# Designing a minibinder against a bacterial methyltransferase

The target is an S-adenosyl-L-methionine methyltransferase from Pseudomonadota, or possibly one domain of it. The site consists mostly of loops, with some helix and strand alongside. The binder is a three-helix protein of 63 residues.

Target sequence: MSRLDSFIRRVSAQRDCLNAAAELIRDVPGPVLEFGLGNGRTYDHLRMLFPERLIYVFERQVAAHPDCVPPDECLLLGDLRETLDTAGEVIGAPAALAHIDIGSGDPAANAELAAFLAPRLRRLMAPGGVVVSDQDLGVPEWEALRPPPSVRPGRYFMARV

Starting binder: MPLPLSEAREINREVNRLYRAGRVSRSEFAEFYRAYERFVLKEQPPRERTALQRLARRLLARR

Folding the sequences together gives this model.
Amino acid sequence: MSRLDSFIRRVSAQRDCLNAAAELIRDVPGPVLEFGLGNGRTYDHLRMLFPERLIYVFERQVAAHPDCVPPDECLLLGDLRETLDTAGEVIGAPAALAHIDIGSGDPAANAELAAFLAPRLRRLMAPGGVVVSDQDLGVPEWEALRPPPSVRPGRYFMARV
Amino acid sequence: MPLPLSEAREINREVNRLYRAGRVSRSEFAEFYRAYERFVLKEQPPRERTALQRLARRLLARR
Repeated sequence: MSRLDSFIRRVSAQRDCLNAAAELIRDVPGPVLEFGLGNGRTYDHLRMLFPERLIYVFERQVAAHPDCVPPDECLLLGDLRETLDTAGEVIGAPAALAHIDIGSGDPAANAELAAFLAPRLRRLMAPGGVVVSDQDLGVPEWEALRPPPSVRPGRYFMARV
Repeated sequence: MPLPLSEAREINREVNRLYRAGRVSRSEFAEFYRAYERFVLKEQPPRERTALQRLARRLLARR
């Protein structure tokens, strides 16, 4: 498998899971949370899916094209271990959707960050909201959802809050 | 007198606090928050392009 094939598979999984999540939250009010901006691809897709929802982005360092960067008021810039402390006041509502895209090449660091994020994200989410994640967050109270058939098992995780 | 974004955010925080305390119903909060979202998106649109930038993009695409 080429690096190009691997990339296409990854971004297709992201798109398909987010599209499925959009249907699942039709009747759930609240903003969308994007953990990880990268070059802004999934943020741009979220804007297309949710033109009437606020989308709050958590990112350590902005590297995306200016057209794919949220307004300052919707950007929680900094270390996640710091920005999550004030996130509830910034967001101002329970969230309907969270997209977690925090994986690095270091599985141990990924697991530590996921363990830090999970209980804090639990407190931010609206009942009936959906979490789409590149990490297994391991929240036993959430209902595990099956990703779309096009998504390889264990590649992406979906849960209902 | 125009409503500044900072005041709108403070109103949102207060209404959210009442909602979390059970003093505002889910449907009342949903109605409020949809209006809040429309207000913020109008004041801070995700993409902003000038007429000049739109025209330049069209013309430069011909290169």

The structures here are computed, and every verdict on binding is a prediction drawn from them, with nothing measured. Each variant mutates the incumbent, the best design so far, and is compared with it.

## Helix 2 and the target's loops

Q: Binder Y33 rests against target G30, P31 and A93 and hydrogen-bonds to the backbone of I91. Which binds more strongly, Y33S or the incumbent?

A: The incumbent, by a wide predicted margin. The variant has no reliably modelled position on the target. Serine keeps a hydroxyl, but probably lacks the reach and surface to bridge these loops.

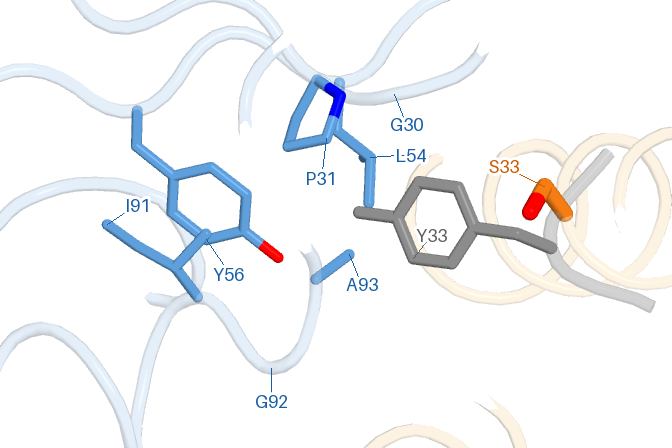
Y33S beside target G30, P31, I91 and A93, with the old side chain gray, the new one orange and target residues blue. Only one of the repeated predictions is pictured each time, with dashes for its possible hydrogen bonds; the text counts only contacts that most of the models share.

Q: Binder E37 contacts target R53 and L54 and hydrogen-bonds to the L54 backbone. Might E37F be expected to bind more poorly?

A: Yes, much poorer binding is expected, and the docking becomes uncertain. Phenylalanine cannot replace a carboxylate as a hydrogen-bond acceptor, which may explain the loss.

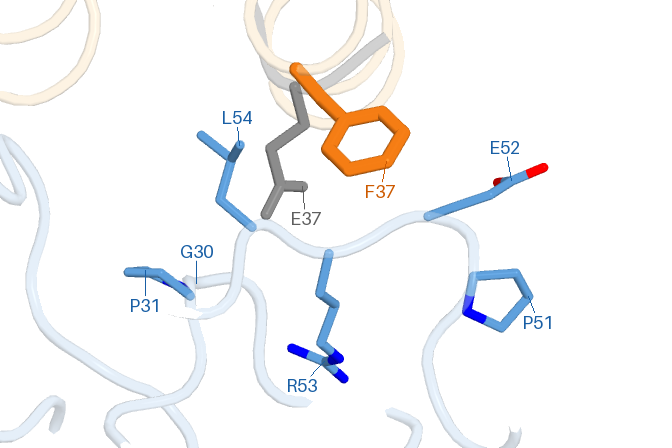
E37F near target E52, R53 and L54.

Q: Y33R puts arginine in place of the binder ring that meets target G30, P31, I91 and A93. Is it a gain-of-affinity mutation?

A: No, predicted affinity falls, though less steeply than with serine. No dependable arrangement emerges. Arginine has length, but a flexible, charged chain is probably a poor substitute for a ring on this nonpolar patch.

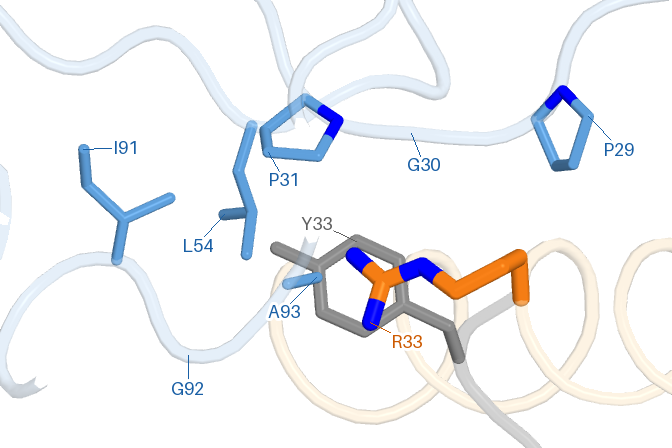
Y33R among target G30, P31, I91 and A93.

## Helix 1 and the target's G92 loop

Q: Binder N12 touches target G92 and hydrogen-bonds to its backbone. Can N12V be regarded as beneficial?

A: Yes, the predicted benefit is large, and this variant becomes the incumbent. V12 keeps the contact with G92 without the hydrogen bond. Binder N16 trades its packing on G92 for a bond to that backbone, binder R26 bonds to the backbone of target D27, and binder Y19 leaves target P94. Valine may fit more snugly against the glycine while a neighbour takes over the polar role.

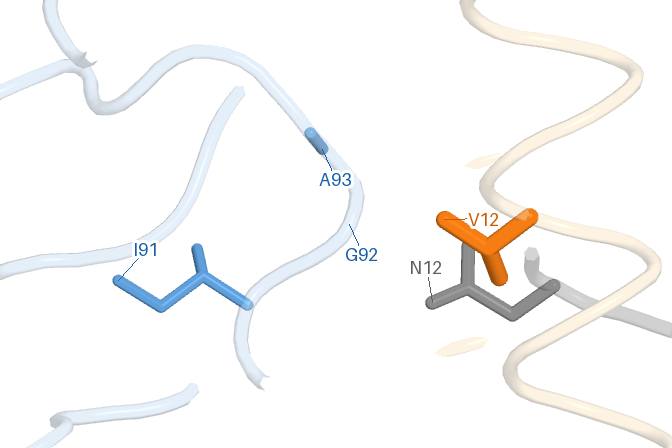
N12V next to target I91, G92 and A93.

Q: I'm tempted to skip V12A, which trims the binder valine lying on target G92. Would I miss a better binder?

A: No, predicted binding declines sharply, and the model cannot place the variant with confidence. Glycine offers no side chain to meet the binder halfway, so alanine may be too short.

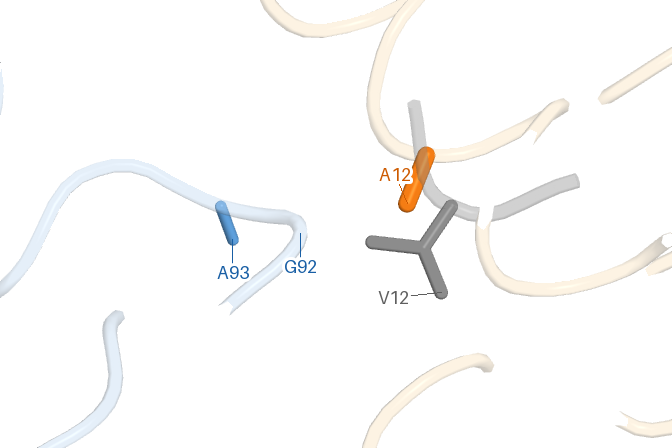
V12A facing target G92 and A93.

## The ring on helix 2 and the edge of helix 1

Q: In the incumbent, binder Y33 still covers target G30, P31 and A93, though without its bond to I91. What happens with Y33G?

A: Binding probably deteriorates severely, and no trustworthy complex is predicted. Glycine removes the whole packing surface and may also loosen the helix.

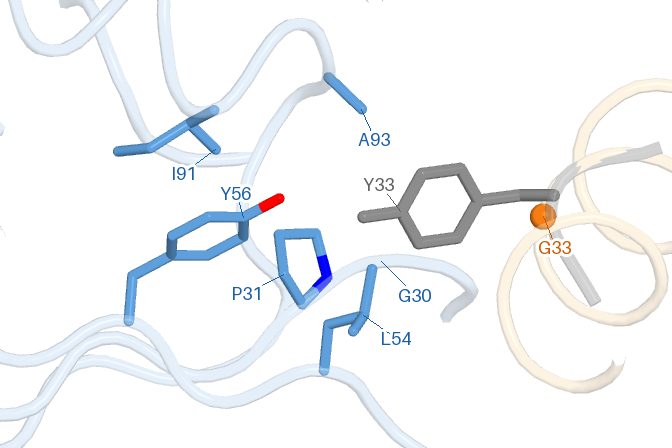
Y33G, laid onto the earlier design's pose, near target G30, P31 and A93.

Q: Binder R20, on helix 1, has no lasting contact with the target. How does R20N rank against the incumbent?

A: The incumbent is predicted to bind far more strongly, and the variant's placement is uncertain. Contacts do not explain this. Asparagine is less favourable in helices than arginine, so the binder's own fold may suffer.

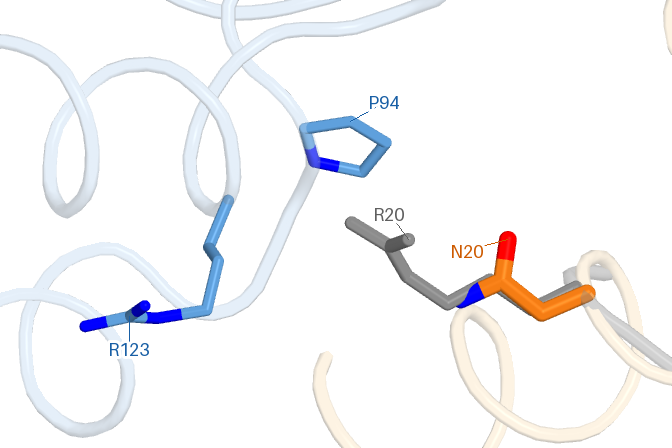
R20N, laid onto the earlier design's pose, with target P94 and R123.

## Positions on helix 3

Q: Binder Q53 makes no persistent contact with the target. Might Q53L be expected to bind more poorly?

A: No, it should bind much better according to the prediction, and it becomes the incumbent, with V12 retained. L53 also stays clear of the target, so the contacts offer no explanation. Leucine may steady the helical bundle.

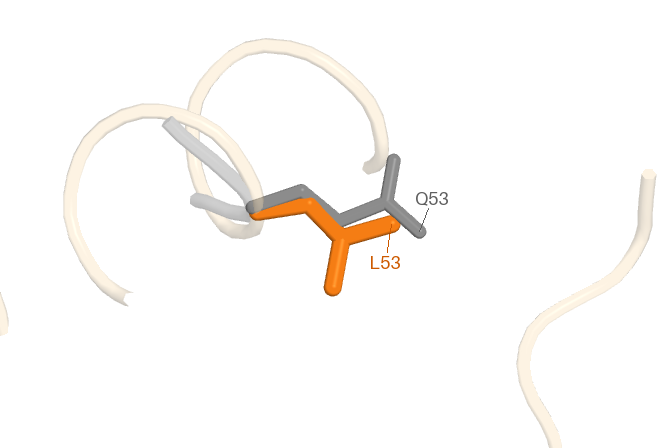
Q53L, with no target residue close enough to be drawn.

Q: R58E reverses the charge of a binder residue that has no steady target contact. Is it a gain-of-affinity mutation?

A: No, predicted affinity is about unchanged, so the incumbent keeps R58. E58 does not engage the target either, although binder N16 picks up contact with target G92. The charge here probably lies too far away to matter.

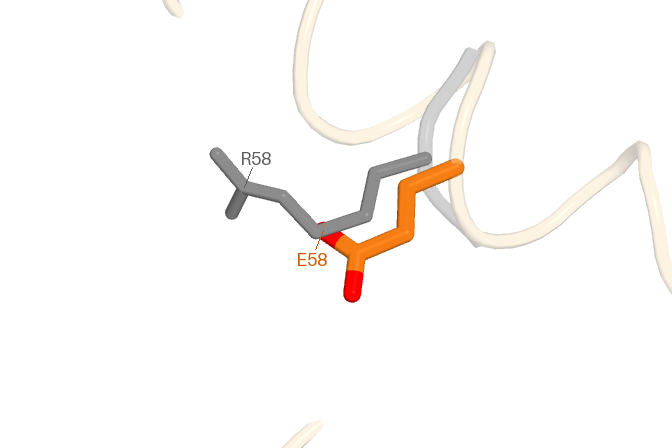
R58E, with no target residue near enough to show.

## The face of helix 1

Q: Binder N16 now hydrogen-bonds to the backbone of target G92 and leans on P94. Can N16Y be regarded as beneficial?

A: No, it is predicted to be highly detrimental. Y16 still touches P94, but the bond to G92 is gone. A ring against proline apparently cannot make up for a short amide that reaches the backbone.

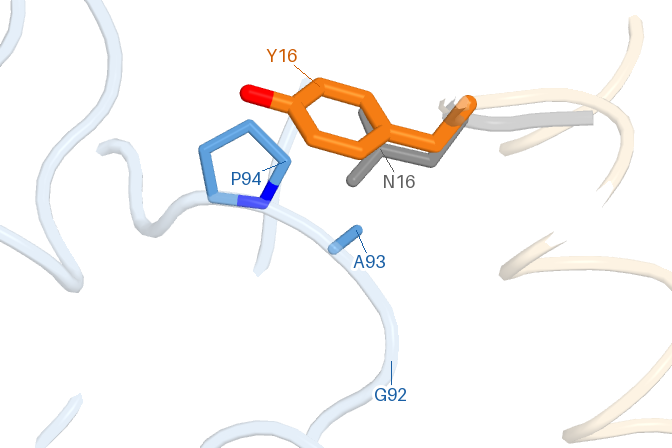
N16Y beside target G92, A93 and P94.

Q: Suppose I pass over V12Y, which puts a ring where the binder's valine meets target G92. Would I miss a better binder?

A: No, modelled binding drops steeply, with no convincing docking. Tyrosine is probably too bulky for such a close approach to the target's backbone.

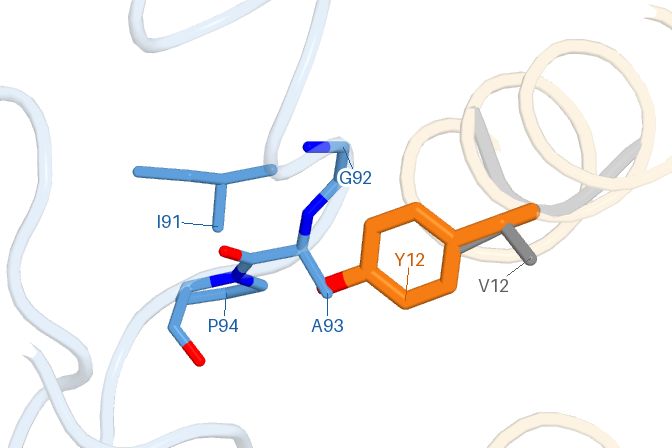
V12Y, laid onto the earlier design's pose, near target I91, G92, A93 and P94.

Q: What happens to binding when that same valine against target G92 is replaced through V12Q?

A: Binding probably deteriorates a great deal, and the predicted orientation is unreliable. Glutamine is longer and polar. Together with asparagine, alanine and tyrosine, it suggests that this spot suits a compact nonpolar side chain with more bulk than a methyl group.

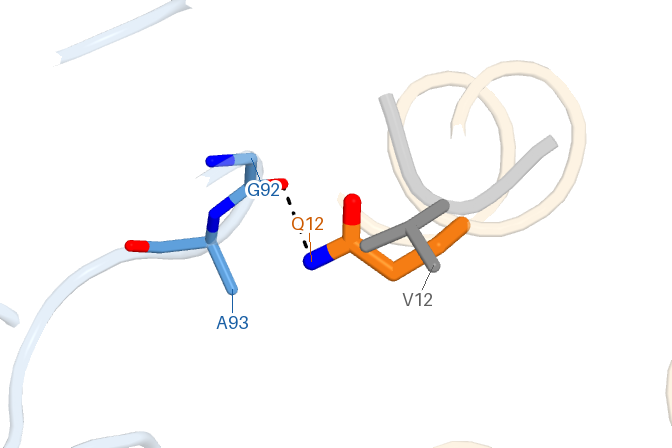
V12Q opposite target G92 and A93.

## Along helix 2 and into the following loop

Q: Binder L41 lies across target E52, R53 and L54. Which binds more strongly, L41A or the incumbent?

A: The incumbent appears far stronger in the prediction, while the variant finds no well-defined position. Leucine probably covers target L54 and the nonpolar stems of its charged neighbours, which alanine cannot reach.

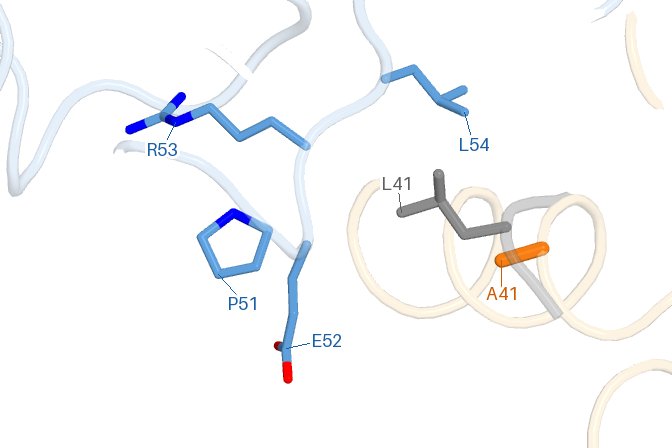
L41A alongside target E52, R53 and L54.

Q: Binder A30 sits against target P29. Might A30E be expected to bind more poorly?

A: Yes, far poorer binding is expected, and the modelled complex is doubtful. Glutamate may crowd the proline, and it could bring negative charge near target D27.

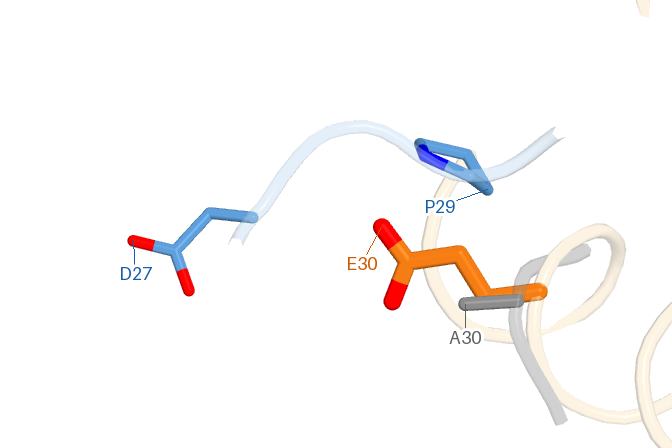
A30E near target D27 and P29.

Q: Binder E43, in the loop after helix 2, has no regular contact with the target. Is E43G a gain-of-affinity mutation?

A: Yes, predicted affinity improves, and G43 joins V12 and L53 in the new incumbent. G43 forms no steady contact either, leaving the gain unexplained by the interface. Glycine may let the loop turn more easily.

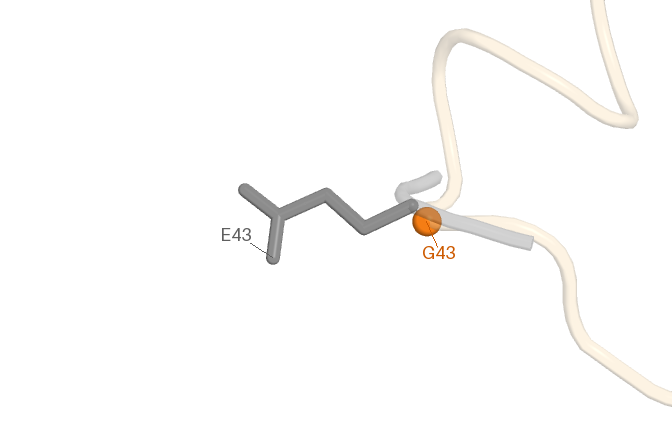
E43G, with no target residue within drawing range.

Q: A30L enlarges the binder alanine that touches target P29. Can it be regarded as beneficial?

A: No, the predicted harm is large. L30 still meets P29, and binder Y33 regains its bond to the backbone of target I91. However, binder R13 and R26 lose their bonds to the backbones of target E89 and D27, and binder N16 leaves target P94. Since glutamate also fares badly here, size is the likely problem: a larger side chain may shift the whole binder.

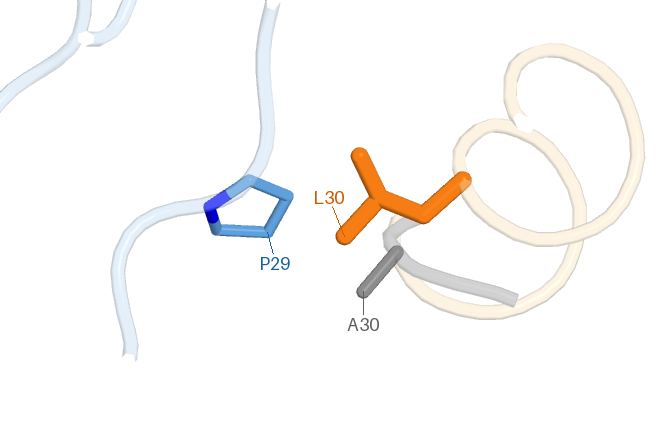
A30L against target P29.

Q: I'm inclined to leave out E37R, which reverses the charge of the binder residue touching target R53 and L54 and bonding to the L54 backbone. Would I miss a better binder?

A: No, computed binding declines heavily, and no secure placement is found. Like phenylalanine, arginine lacks a side-chain acceptor for the backbone bond. It may also repel target R53.

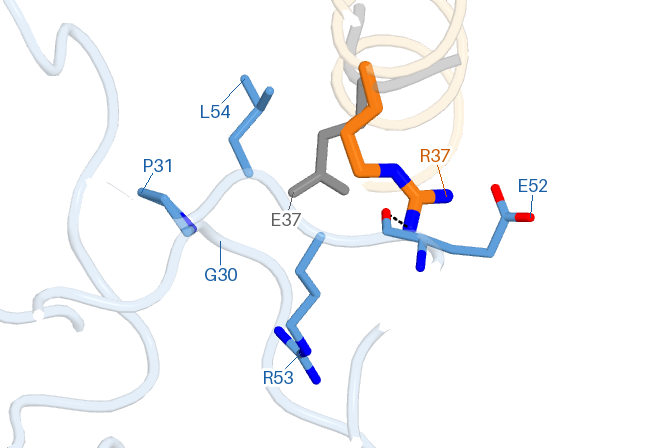
E37R beside target E52, R53 and L54.

## What this target wants from a binder

The best design carries N12V, Q53L and E43G. It is predicted to bind far better than the start, with a confidently modelled interface.

Final binder: MPLPLSEAREIVREVNRLYRAGRVSRSEFAEFYRAYERFVLKGQPPRERTALLRLARRLLARR

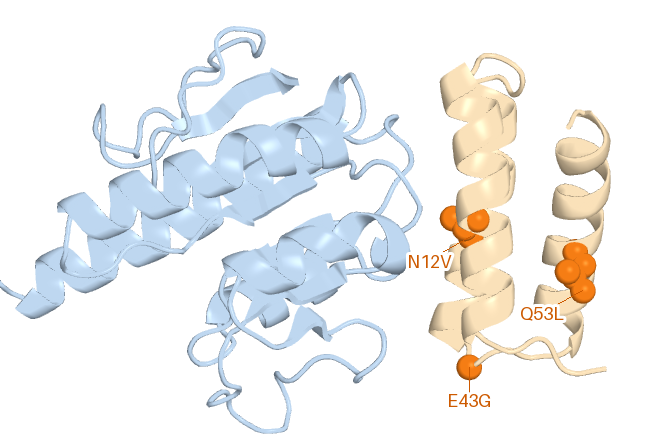
The whole final complex, with the target pale blue, the binder pale orange and the side chains that differ from the start as orange spheres.

The predictions favor close packing on the target's loops, supported by hydrogen bonds to their backbone. On binder helix 1, they favor compact, nonpolar V12 against target G92, and the small amide of N16 bonding to the same glycine. Binder R13 adds a salt bridge to target E89, though it is not mutated here.

On binder helix 2, they favor small A30 at target P29, aromatic Y33 across G30, P31 and A93, acidic E37 at R53 and L54, and hydrophobic L41 over E52 to L54. Binder Y36 and V40, both untested, also cover target L54. Away from direct contact, the predictions favor keeping binder R20 and adopting G43 and L53, possibly for the sake of the fold.

The changes predicted to be worth avoiding are added bulk at binder positions 12, 16 and 30, trimming at 12, 33 and 41, a polar side chain at 12, and loss of the ring at 33 or the carboxylate at 37.